An aspartate on a loop, set among largely nonpolar neighbors, marks this site on tetraacyldisaccharide 4'-kinase from Piroplasmida. The binder is a nanobody, numbered sequentially rather than by an antibody scheme. All structures and outcomes here are computational predictions, and none comes from an assay.

The target sequence, possibly a single domain: MSNVGVNFGRFIRIRSLSDPSIQLLHFKRTLGFLRAAKSGGAHMLVLGTKHQKSLNYQQLLSQKFDNPTKVTPEIITNAPLNYDVILCFDPIRYAKLLYNINLPCVAISKVEDFYHHRDIPDAFDYLLPLTEDFLDISI

The starting nanobody: QVQLVESGGGLVQPGGSLRLSCAASRSVIAIYDVGWYRQAPGKERESVASHTVDGGTDYADSVKGRFTISRDNAKNTVYLQMNSLKPEDTAVYYCTTFLLRAGRLSWGQGTQVTVSS

That aspartate is target D125, which forms a salt bridge with R101 in the binder's CDR3. Nearby, CDR1 lies against target F33, A37, A42, D84 and P104, while CDR2 and the framework meet the target's N-terminal stretch. Each mutant is compared with its parent, the best design so far.

What does D58S do in CDR2? The modelled interface is about as good as before. The aspartate only grazes target V4 and N7, and the serine makes no lasting contact, so little seems to be lost, although the pose shifts. The parent stays.

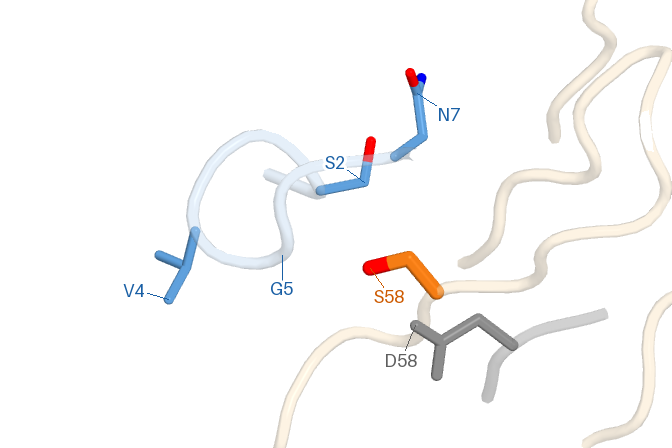
D58S near target V4 and N7, with the old side chain gray, the new one orange and target residues blue. In every panel, a dashed line is a polar contact in that particular model; the discussion ignores those that don't recur across predictions.

How does S27Y+L100I, spanning CDR1 and CDR3, compare? Predicted binding is essentially unchanged. Tyrosine rests on target G40, which serine only brushes, while isoleucine keeps leucine's contact with target G9 but loses R10. These differences may cancel or may both be minor, and neither substitution is kept.

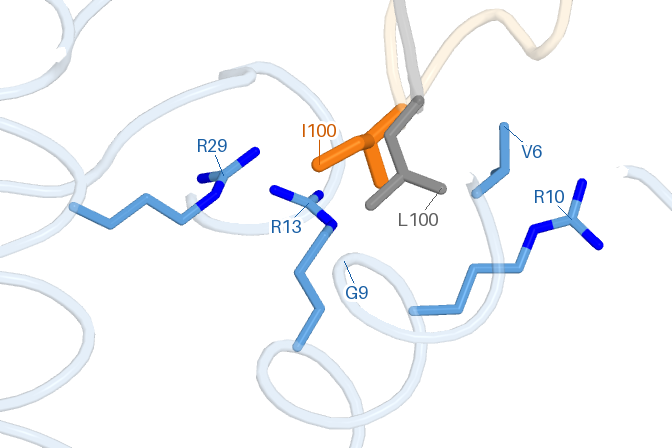
L100I beside target G9, R10 and R13.

What about Y32L+F98M, in the same two loops? This mutant is far less likely to bind, by the model, and is dropped. In the parent, binder Y32 lies on target P104, and binder F98 has no steady contact. The mutant has no reliable pose to inspect. Aromatic rings often suit proline, but either substitution could be responsible.

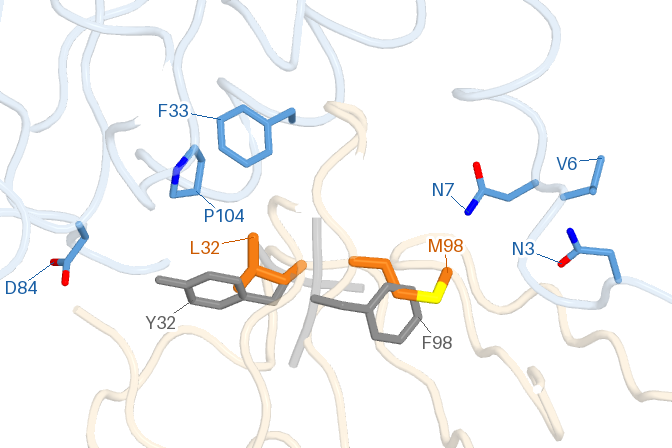
Y32L+F98M with target V6, F33 and P104.

How does CDR2 respond to S50L? The substitution is computed to be neutral and is not kept. Serine skims target V4 and V6, whereas leucine settles against V4 and G5, and binder V28 gains contact with target G40. Extra contact does not automatically make a better design.

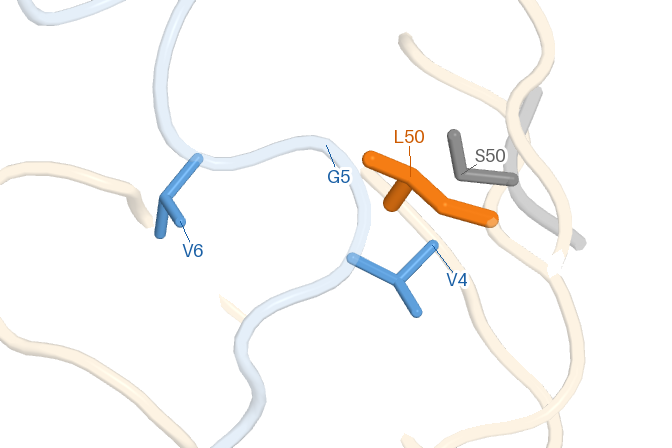
S50L beside target V4, G5 and V6.

What follows from R101Q in CDR3? The mutant is predicted to bind more weakly, so the parent stays. Besides pairing with target D125, arginine hydrogen-bonds to the backbone of target Y99, I101, L103 and A123. Glutamine yields no dependable pose. It can donate hydrogen bonds but is shorter and neutral, which suggests that this pocket needs reach, positive charge or both.

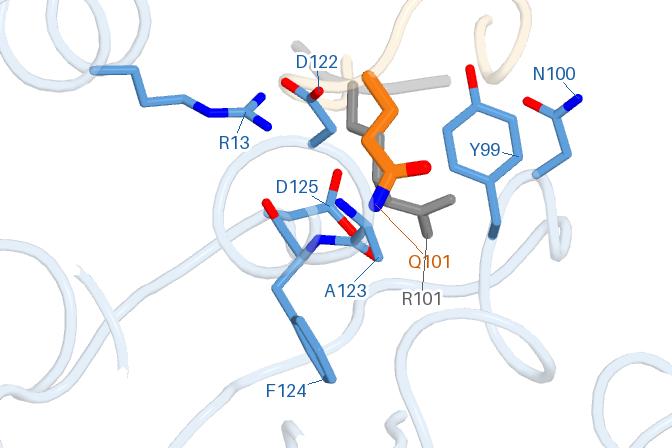
R101Q among target Y99, A123, F124 and D125.

And F98D+L100R, also in CDR3? The modelled interface deteriorates, and the pair is discarded. Binder F98 has no steady partner to lose, while L100 lies against target G9 and R10. An arginine there might be repelled by R10, but the mutant's pose is too uncertain to tell, and the aspartate could matter as much.

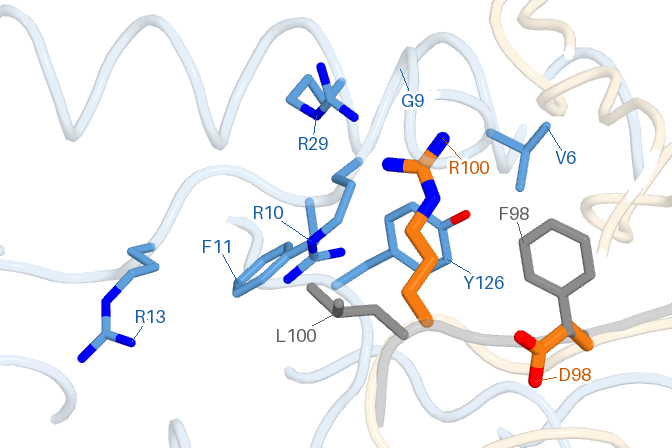
F98D+L100R near target V6, G9, R10 and R13.

Where does S27Q+V28L take CDR1? The mutant is predicted to bind much more tightly and becomes the parent. Glutamine makes no steady contact, where serine grazes target G40. Valine touches target A42 and D84, while leucine covers G40 and A42. Binder V53 also gains target F33, and binder R26 loses its salt bridge to D84. Leucine plausibly suits the small, nonpolar residues here, though this pair alone cannot assign the credit.

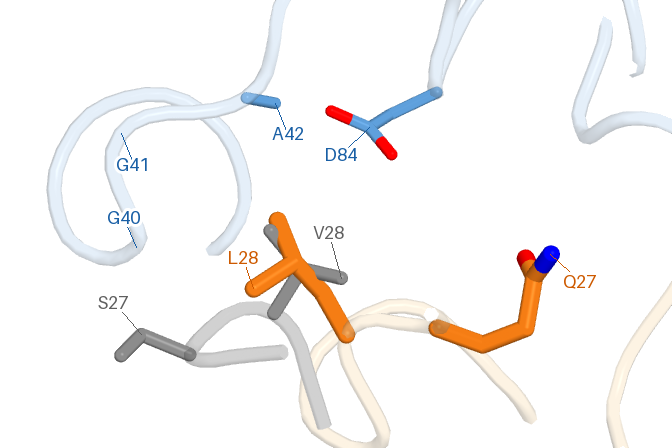
S27Q+V28L beside target G40, A42 and D84.

What happens with R101K in CDR3? The substitution is computed to be favorable and is carried forward. Lysine retains the salt bridge and backbone hydrogen bond to target D125, along with the packing on A123 and F124. Its other backbone partners are target L98, I101 and A123, with Y99 and L103 dropping out, and binder R26 gains a hydrogen bond to the backbone of target P80. Set beside the glutamine result, this suggests that a positive charge matters and that lysine's compact tip fits the surrounding carbonyls better.

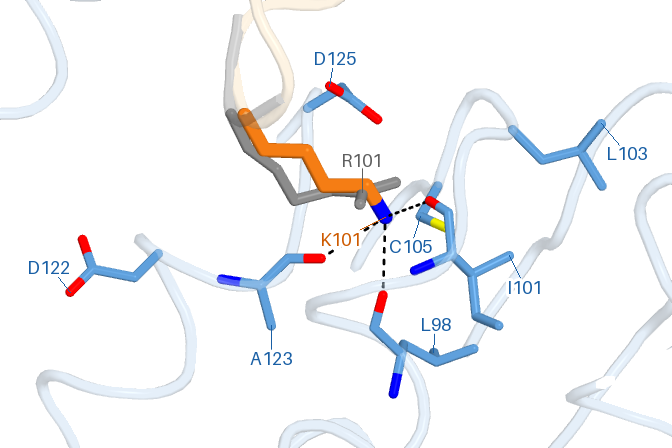
R101K among target L98, I101, A123 and D125.

Does I31L in CDR1 change anything? By the model, the mutant is about as likely to bind as its parent, which stays. Leucine preserves isoleucine's contacts with target F33, A37 and D84 but gives up P104. The patch appears to accept either hydrophobic shape.

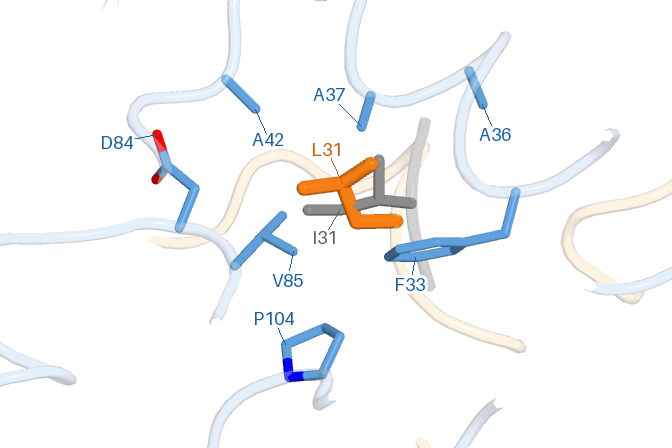
I31L against target F33, A37, D84 and P104.

How does D33L+D58H, across CDR1 and CDR2, fare? The modelled interface deteriorates sharply, and the pair is set aside. Binder position 33 trades a faint touch on target V6 for one on G5, histidine lies on target V4 just as the parent's D58 does, and binder R26 loses its bond to target P80. Such small changes do not explain so large a decline.

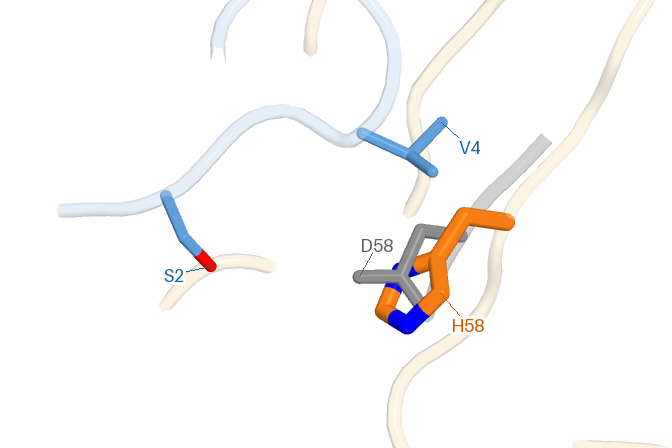
D58H beside target S2 and V4.

What does CDR3 make of F98K+L99F? Predicted binding is much weaker, so the parent stands. Binder position 98 swaps a glancing contact with target V6 for one with N7. Phenylalanine at 99 keeps target N102 and L103 but loses leucine's hold on P104 and D125. The pose shifts, and binder I31, D58 and L100 lose target P104, V4 and G9, respectively. Either the ring's bulk or the new charge could be displacing the loop.

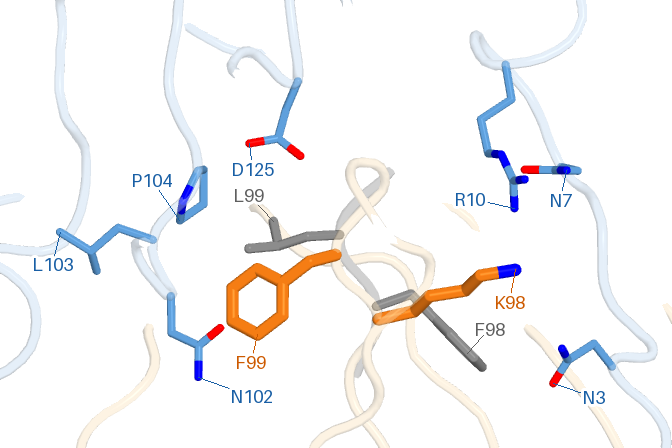
F98K+L99F with target N7, L103, P104 and D125.

What is the effect of D33R in CDR1? It is computed to be strongly unfavorable and is not kept. Aspartate only brushes target V6, but arginine brings a positive charge close to target R29. The pose moves, and binder D58 leaves target V4. Repulsion probably contributes, though the mutant with leucine here also fares badly, so the aspartate itself may have a role.

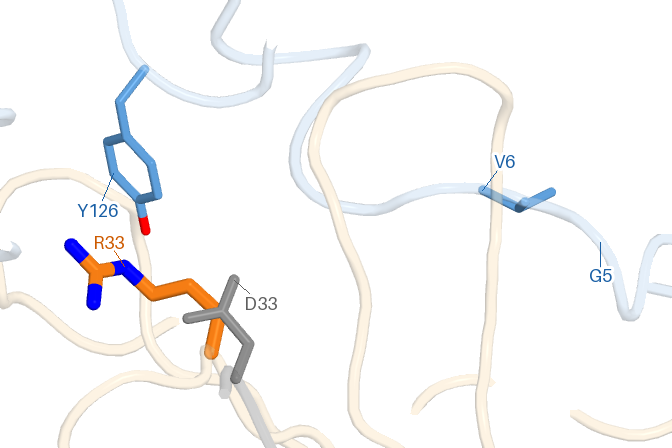
D33R near target G5, V6 and Y126.

How about L28Q, also in CDR1? The mutant is less likely to bind, by the model, and leucine stays. Glutamine loses target A42 and only skims G40, and binder R26 loses its bond to target P80. This single substitution supports the idea that the patch prefers a nonpolar side chain.

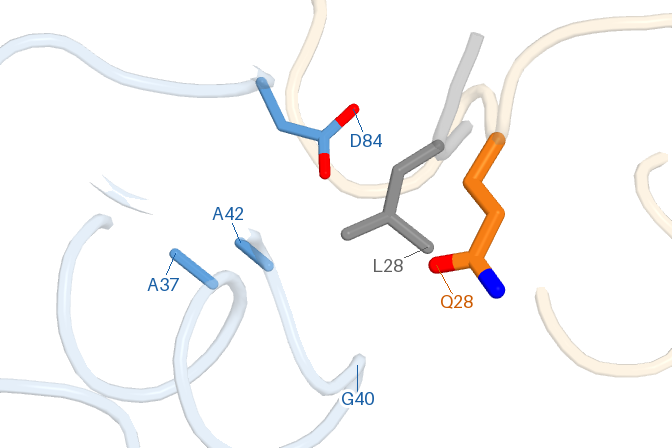
L28Q beside target G40 and A42.

What comes of Q27S+A102L, in CDR1 and CDR3? The modelled interface improves, making this the parent. Neither residue at binder position 27 has a steady contact. At 102, alanine just reaches target N102, while leucine lies against both N100 and N102. Binder K101 gains packing on target Y99 but loses its bond to L98; binder R26 loses target P80, and binder L99 loses target N102. The leucine's wider coverage is a plausible cause, though the substitutions are not tested separately.

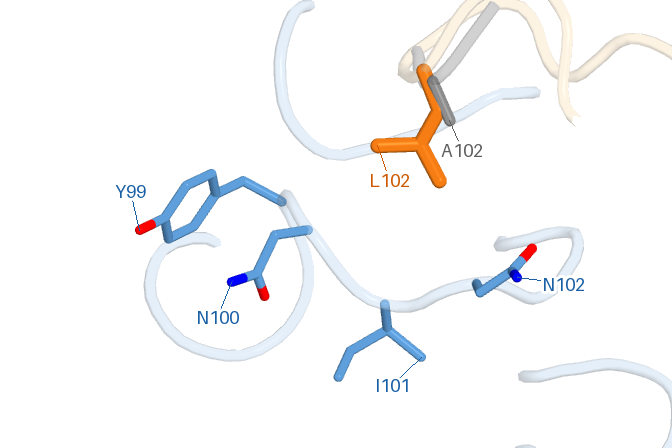
A102L against target N100 and N102.

And what does L102P do in CDR3? The mutant is predicted to bind far more weakly and is discarded. Proline leaves both target asparagines and only grazes target R13, while binder K101 regains its bond to target L98 and loses its packing on Y99. Since alanine is workable with little contact here, proline's rigid backbone may add to the cost of losing leucine.

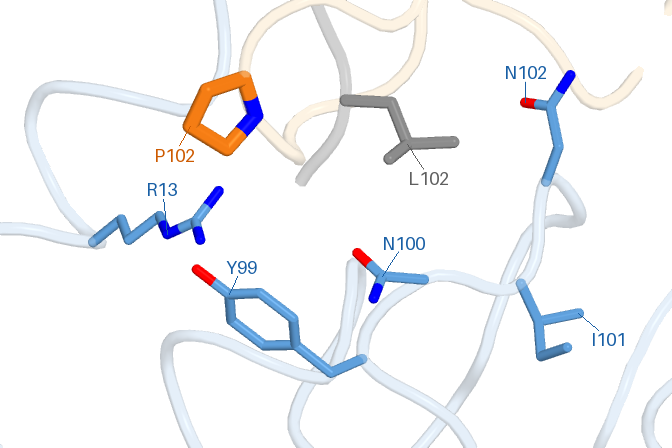
L102P with target R13, N100 and N102.

The best design overall carries V28L+R101K+A102L, with position 27 back to serine. It has a confidently modelled interface and is predicted to bind much more tightly than the starting nanobody.

Its sequence: QVQLVESGGGLVQPGGSLRLSCAASRSLIAIYDVGWYRQAPGKERESVASHTVDGGTDYADSVKGRFTISRDNAKNTVYLQMNSLKPEDTAVYYCTTFLLKLGRLSWGQGTQVTVSS

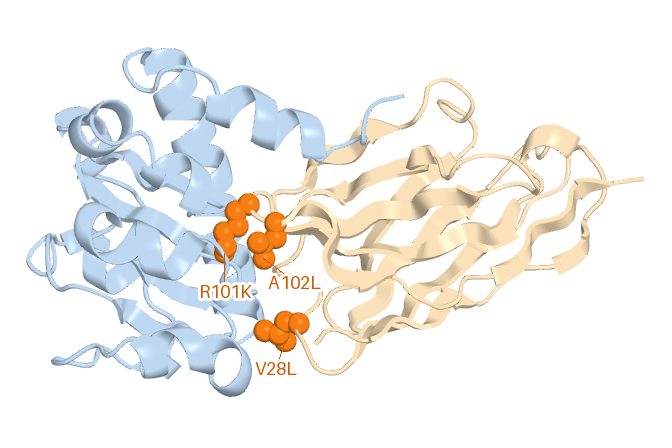
The final complex, with the target pale blue, the binder pale orange and side chains that differ from the start as orange spheres.

For this target, the predictions favor a positive charge at binder position 101, preferably lysine, to meet target D125 and the nearby backbone carbonyls. Nonpolar contacts surround it: binder L99 on target L103 and P104, binder L100 on target G9, R10 and R13, and binder L102 on target N100 and N102. In CDR1, they favor leucine at 28 against target A42 and isoleucine or leucine at 31 against target F33 and A37. Binder Y32 and F98 are prudent to keep, although they are only ever changed alongside other residues, and so is D33. Binder positions 27, 50 and 58 appear to allow some variation. The predictions argue against glutamine at binder 28 or 101, arginine at 33 and proline at 102, and less certainly against charges at 98 or 100 and an aromatic ring at 99.